The target is a bacterial DNA alkylation repair enzyme.

Target sequence: MVDTTAPQIVGDYLYQHQEKLPLLFNYLHSSDLWERRIAIVATWTFIKHDEFAPTLKIAKLLLGDKHDLIHKAIGWMLREVYKKDANICKNFLRENYTQLPRTTLRYAIERMPESERLRYLKKEF

Starting minibinder sequence: DDDDELEEMIEEFRAFAKLALRLLKDDGSEPARELVRVVRRFFREVDDANPEEARELLRRFTPEIAKALRRLRRERRR

All structures and binding effects described here are computed predictions, not laboratory measurements.

What is changing binder Glu8 to Asp and Glu11 to Lys likely to do to binding?

Result: Likely enhance it. Both positions, on the binder's first helix, rest against target Trp34 before and after. Lys11 removes a negative charge close to target Asp32, which plausibly relieves repulsion, though neither substitution is tested alone. This mutant becomes the incumbent, the best design so far and the basis for further changes.

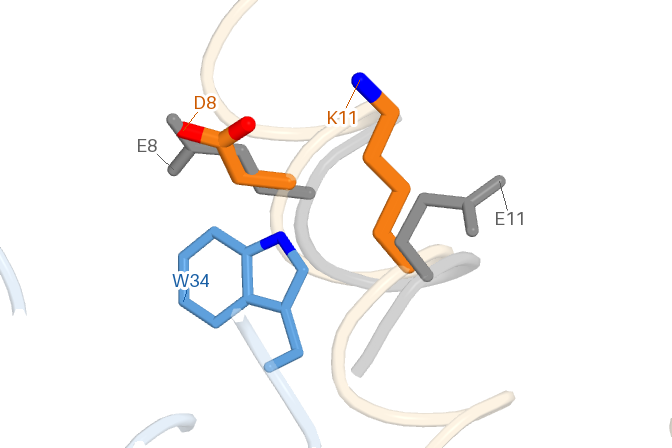
Glu8 to Asp and Glu11 to Lys beside target Trp34, with old side chains gray, new ones orange and target residues blue. Throughout, dashed lines are the polar contacts of just the one model drawn; some don't hold up in repeat predictions, and the text doesn't count them.

What is the net effect of changing the incumbent's Leu19 to His, Arg22 to Glu, Phe42 to Tyr and Thr62 to Leu?

Result: A net gain in predicted binding. Leu19 lies against target Val10 and Tyr27; in a shifted pose, His19 meets target Tyr27, Ile38 and Ala39 and hydrogen-bonds to the backbone of target Glu35, which a leucine side chain cannot do. Position 22 trades a hydrogen bond to target Tyr27 for packing against that ring and target Leu23. Binder positions 42 and 62 make no lasting contact.

Elsewhere, the backbone of binder Lys18 bonds to target Tyr27, and binder Asp26 forms a salt bridge with target Lys20. All four substitutions carry forward.

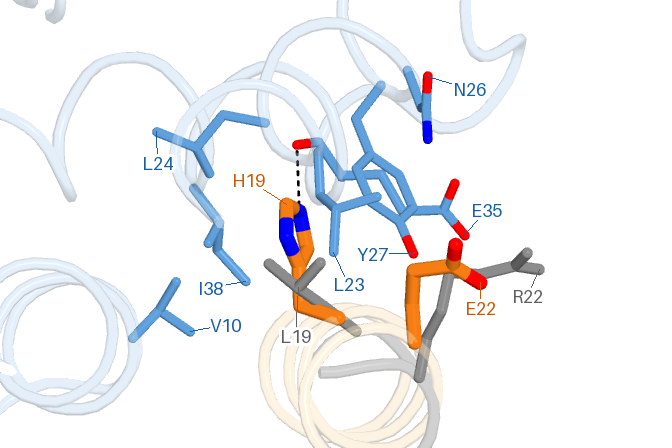
Leu19 to His and Arg22 to Glu near target Tyr27, Glu35 and Ile38.

Claim: changing binder Leu24 to Tyr and Asp27 to Glu improves on the incumbent. Agree or disagree?

Result: Disagree; it is predicted to bind far worse. In the incumbent, Leu24 leans on target Tyr13 and the loop residue Asp27 hydrogen-bonds to it. Enlarging both might crowd that tyrosine, but the mutant cannot be placed reliably, so its contacts are unknown.

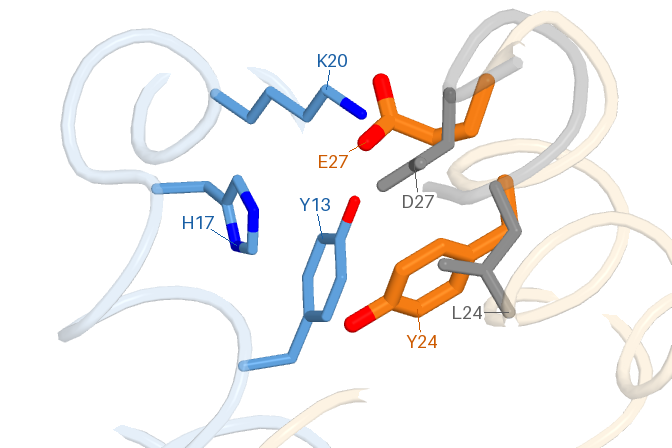
Leu24 to Tyr and Asp27 to Glu, overlaid on the incumbent's pose near target Tyr13, His17 and Lys20.

Does the mutant with binder Lys11 to Arg and His19 to Leu retain less affinity than the incumbent?

Result: Yes, it is expected to retain less. Arg11 keeps the contact with target Trp34. Leu19 touches target Val10 and Tyr27 but gives up target Ile38, Ala39 and the Glu35 backbone bond, while binder Lys18 loses its bond to target Tyr27. The missing hydrogen bonds are a likely cause.

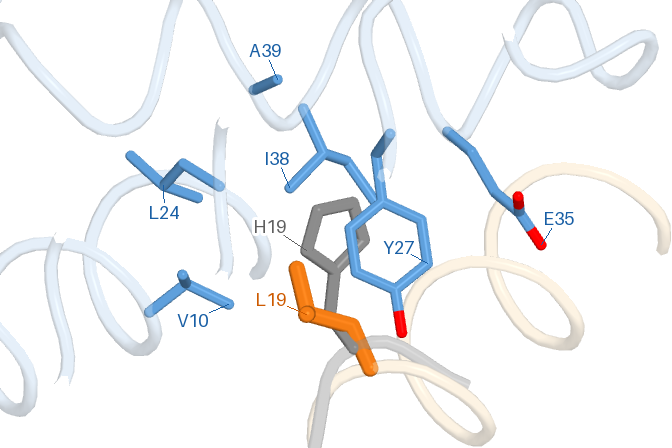
His19 to Leu among target Val10, Tyr27, Glu35 and Ile38.

What are binder Leu69 to Gln and Arg76 to Ala likely to do to binding?

Result: Likely strengthen it. On the third helix, Gln69 preserves leucine's packing against target Ile9, and its amide adds a hydrogen bond to target Asp12, which also gains a salt bridge from binder Arg73. Ala76 touches target Gln16, as the arginine does. Glutamine seems suited to this border between greasy and charged surface, although its effect is not isolated. Both substitutions join the incumbent.

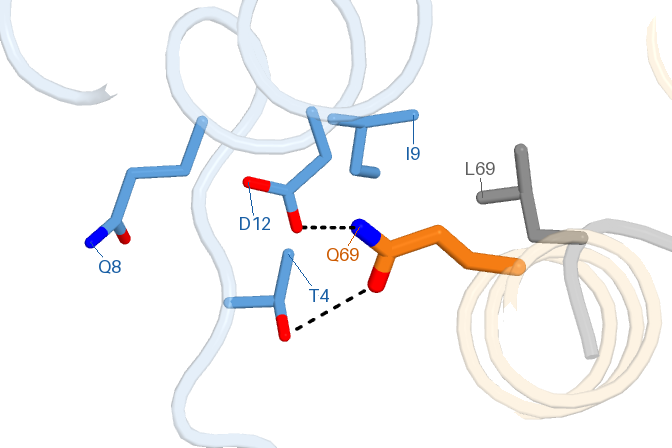
Leu69 to Gln beside target Ile9 and Asp12.

What is the net effect of changing the incumbent's Glu5 to Arg and His19 to Leu?

Result: A net loss in modelled binding. Position 5 has no stable contact either way. Leu19 keeps only target Tyr27, whose hydrogen bonds to binder Lys18 and Glu22 disappear. This suggests that histidine also helps hold its neighbors in place.

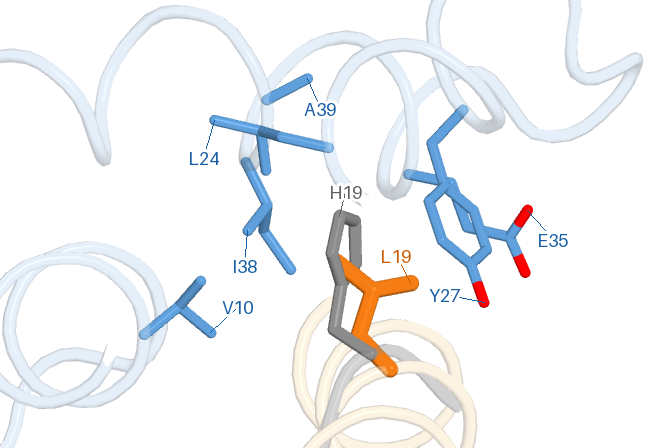
His19 to Leu near target Tyr27, Glu35 and Ala39.

Claim: binder Phe16 to His with Arg73 to Lys gives a better binder than the incumbent. Agree or disagree?

Result: Disagree; computed binding is much weaker. Phe16 covers a hydrophobic patch of target Ala6, Ile9 and Val10. His16 instead hydrogen-bonds to the backbone of target Ile9 and Val10, the pose moves, and binder Ala15 and Lys18 lose their packing against target Glu35. Lys73 keeps the salt bridge to target Asp12, so the polar ring on a greasy patch is the likelier problem.

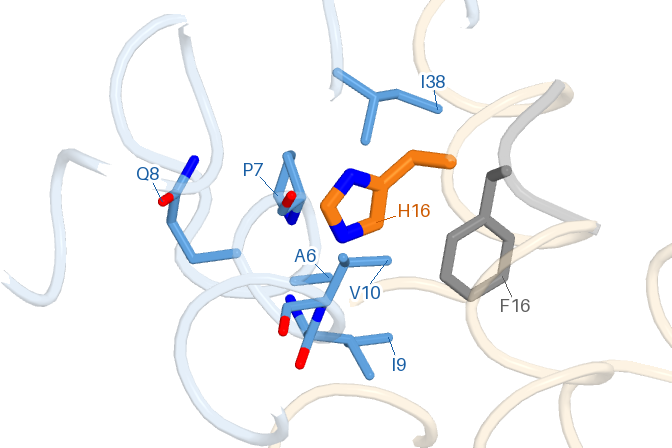
Phe16 to His beside target Ala6, Gln8, Ile9 and Val10.

Does changing binder Ala15 to Val, Glu22 to Arg, Leu23 to Ile and Leu24 to Tyr leave less affinity than the incumbent has?

Result: Yes, far less is predicted. In the incumbent, Ala15 fits against target Trp34 and Glu35, Glu22 bonds to target Tyr27, and both leucines meet target Tyr13. Valine and isoleucine branch near the backbone and may fit this helix face poorly, but no dependable pose emerges to show which change matters.

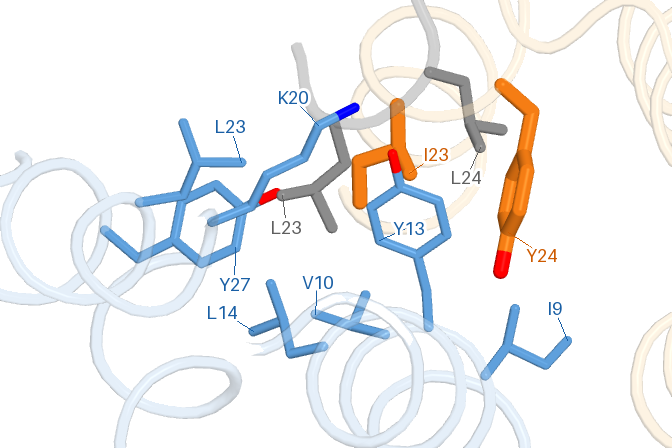
Binder Leu23 to Ile and Leu24 to Tyr near target Tyr13, Leu14 and Lys20.

What are binder Asp27 to Asn and Arg73 to Asn likely to do to binding?

Result: Likely diminish it greatly. Asn27 preserves the hydrogen bond to target Tyr13, but the short, neutral Asn73 only grazes target Asp12 and Gln16. Losing the salt bridge to target Asp12 is a plausible cause, though removing the loop's charge may also count.

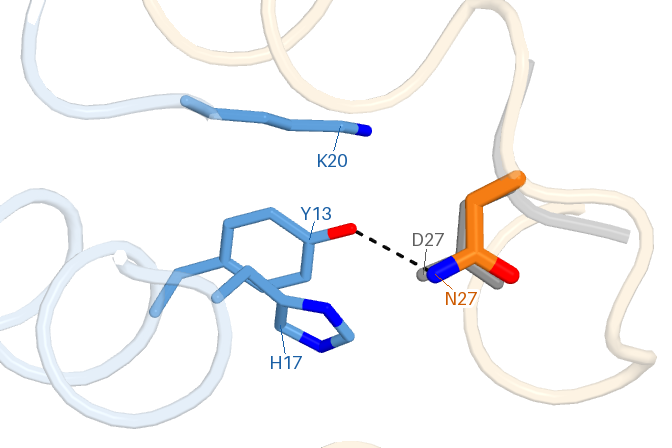
Asp27 to Asn near target Tyr13, His17 and Lys20.

What is the net effect of changing the incumbent's Glu12 to Asp, Glu22 to Leu, Asp26 to Gln and Arg73 to Glu?

Result: A large net loss in predicted binding. The mutant's placement is too uncertain to read contacts from. The substitutions remove the charges that pair with target Lys20 and Asp12 and a side chain that bonds to target Tyr27, and shorten one that reaches target Ala6 and Trp34. Binder Glu73 might also repel target Asp12.

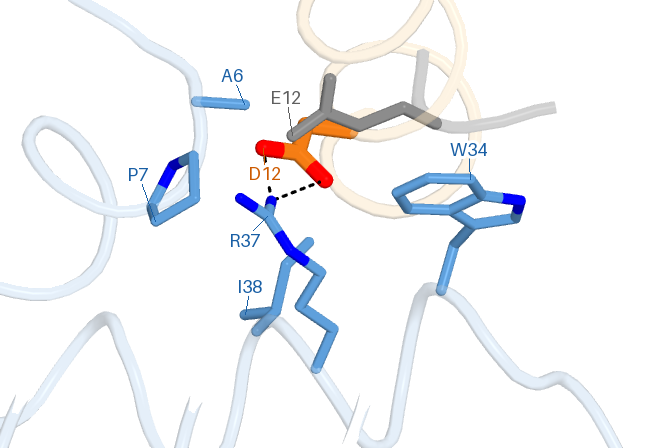
Glu12 to Asp near target Ala6, Trp34 and Arg37.

Claim: the mutant with binder Glu12 to Gly and His19 to Leu outdoes the incumbent. Agree or disagree?

Result: Disagree; it is expected to bind worse. Where Glu12 nestles against target Ala6 and Trp34, glycine has no side chain and hardly reaches the surface. Leu19 finds target Val10, Leu23 and Tyr27 but again lacks the bond to target Glu35. Either loss could contribute.

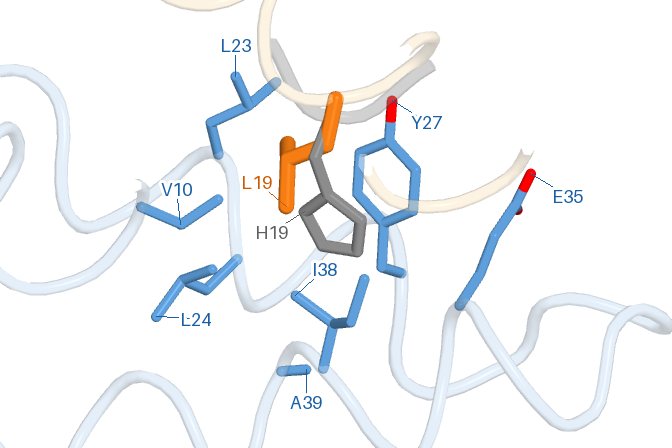
His19 to Leu among target Val10, Leu23, Tyr27 and Glu35.

Does the mutant with binder Glu12 to Asp and Ala66 to Leu retain less affinity than the incumbent?

Result: Yes, its modelled affinity is much lower. Binder Asp12 keeps target Trp34, exchanges target Ala6 for Val2, and sits near the like charge of target Asp3. Leu66 reaches target Thr5, where alanine makes no regular contact. Repulsion, added bulk or both may explain the drop.

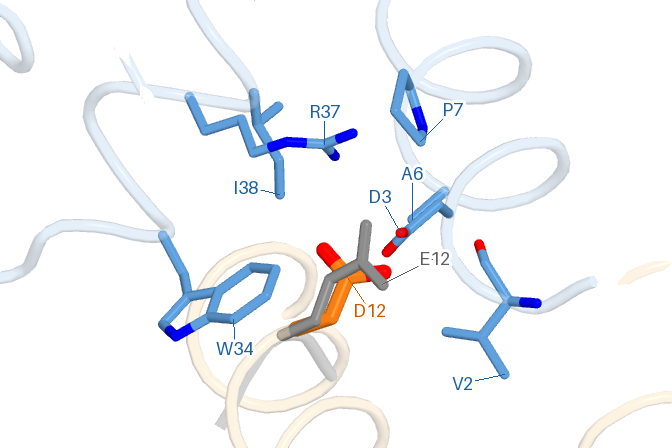
Glu12 to Asp near target Val2, Asp3, Ala6 and Trp34.

What are binder Ile65 to Lys and Ala66 to Glu likely to do to binding?

Result: Likely diminish it. Like the isoleucine, Lys65 lies against target Ile9, and it adds a hydrogen bond to target Thr5; Glu66 finds no consistent partner. The contacts do not explain the decline, though placing a charge beside hydrophobic surface may be costly.

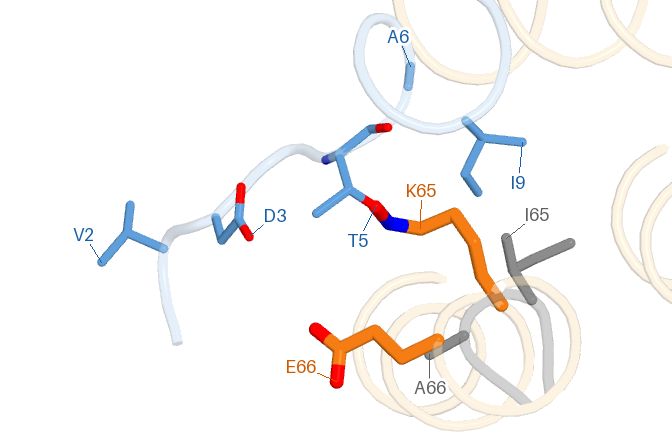
Ile65 to Lys and Ala66 to Glu near target Thr5 and Ile9.

What is the net effect of changing the incumbent's Glu12 to Ala and Lys18 to Pro?

Result: A steep net loss in computed binding. No trustworthy pose is found. In the incumbent, Lys18 forms a salt bridge with target Glu35 and a backbone hydrogen bond to target Tyr27. Proline removes the charge and probably distorts the first helix, while Ala12 offers less surface to target Ala6 and Trp34.

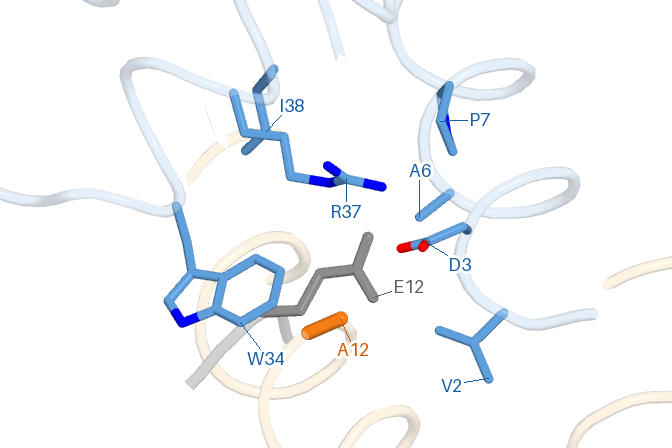
Glu12 to Ala near target Ala6, Trp34 and Ile38.

Claim: binder Leu24 to Tyr with Phe43 to Leu binds better than the incumbent. Agree or disagree?

Result: Disagree; the two are predicted to be about equal. Tyr24 keeps target Tyr13 and adds packing against target Ile9 and a hydrogen bond to its backbone. However, binder Leu23 and Asp26 lose their bonds to target Lys20, so gains and losses may cancel. Position 43, on the second helix, makes no lasting contact. The incumbent stays.

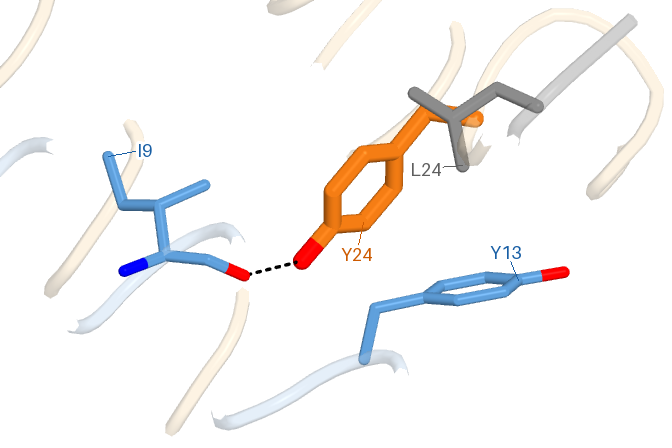
Leu24 to Tyr beside target Ile9 and Tyr13.

Does changing binder His19 to Leu and Arg73 to Thr leave less affinity than the incumbent has?

Result: Yes, less is predicted. Leu19 settles on target Val10 and Tyr27 without bonding to target Glu35, and binder Lys18 and Glu22 lose their hydrogen bonds to target Tyr27. Thr73 merely brushes target Gln16, forfeiting the salt bridge to target Asp12. Polar losses on both helices probably contribute.

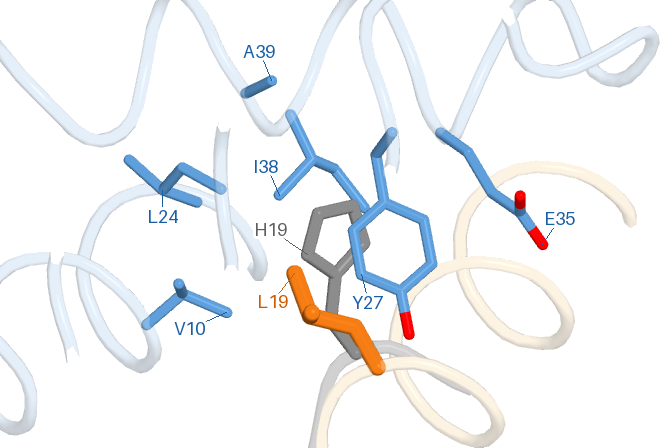
His19 to Leu near target Val10, Tyr27 and Glu35.

What are binder Asp8 to Asn, Ala15 to Pro, Phe16 to Ile and Lys18 to Arg likely to do to binding?

Result: Likely weaken it severely. The incumbent's residues here cover target Trp34, Glu35, Tyr27 and the patch around target Ile9. Pro15 may kink the helix and Ile16 may cover that patch less well, but without a credible pose the cause remains open.

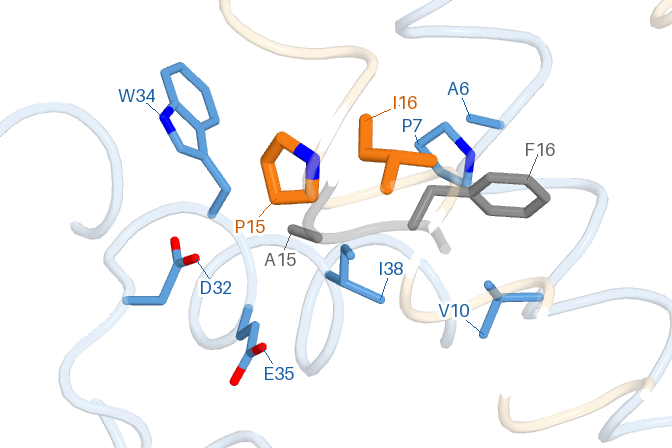
Ala15 to Pro and Phe16 to Ile near target Ala6, Val10, Trp34 and Glu35.

The best design overall is the fifth mutant, predicted to bind far better than the start, with a confidently modelled interface. It carries Glu8 to Asp, Glu11 to Lys, Leu19 to His, Arg22 to Glu, Phe42 to Tyr, Thr62 to Leu, Leu69 to Gln and Arg76 to Ala.

Final sequence: DDDDELEDMIKEFRAFAKHALELLKDDGSEPARELVRVVRRYFREVDDANPEEARELLRRFLPEIAKAQRRLRREARR

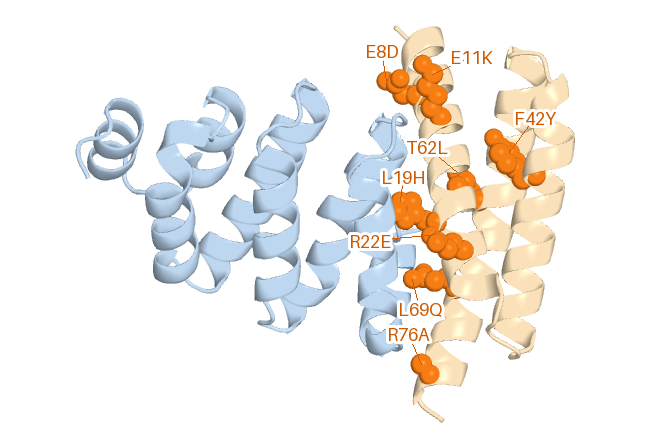
The final complex, with the target pale blue, the binder pale orange and side chains that differ from the start as orange spheres.

The predictions favor a binder whose first helix carries most of the interface, though every preference is inferred from combined substitutions. Binder Asp8, Lys11, Glu12 and a small Ala15 gather around target Trp34. Hydrophobic Phe16 covers target Ala6, Ile9 and Val10, and binder leucines 23 and 24 meet target Tyr13, with tyrosine tolerated at 24 in one setting. Binder Lys18, His19 and Glu22 combine packing with polar bonds around target Tyr27 and Glu35. In the binder's loop, Asp26 and Asp27 engage target Lys20 and Tyr13. On its third helix, Ile65 and Gln69 cover target Ile9, while that glutamine and a positive Arg73 hold target Asp12.

The predictions disfavor mutants with leucine at binder position 19, a shortened side chain at 12, a polar ring at 16, a charge at 65, a neutral or acidic residue at 73, or proline within the first helix. They also suggest keeping acidic groups away from target Asp3 and Asp32, and weighing any new hydrogen bond against the contacts it displaces.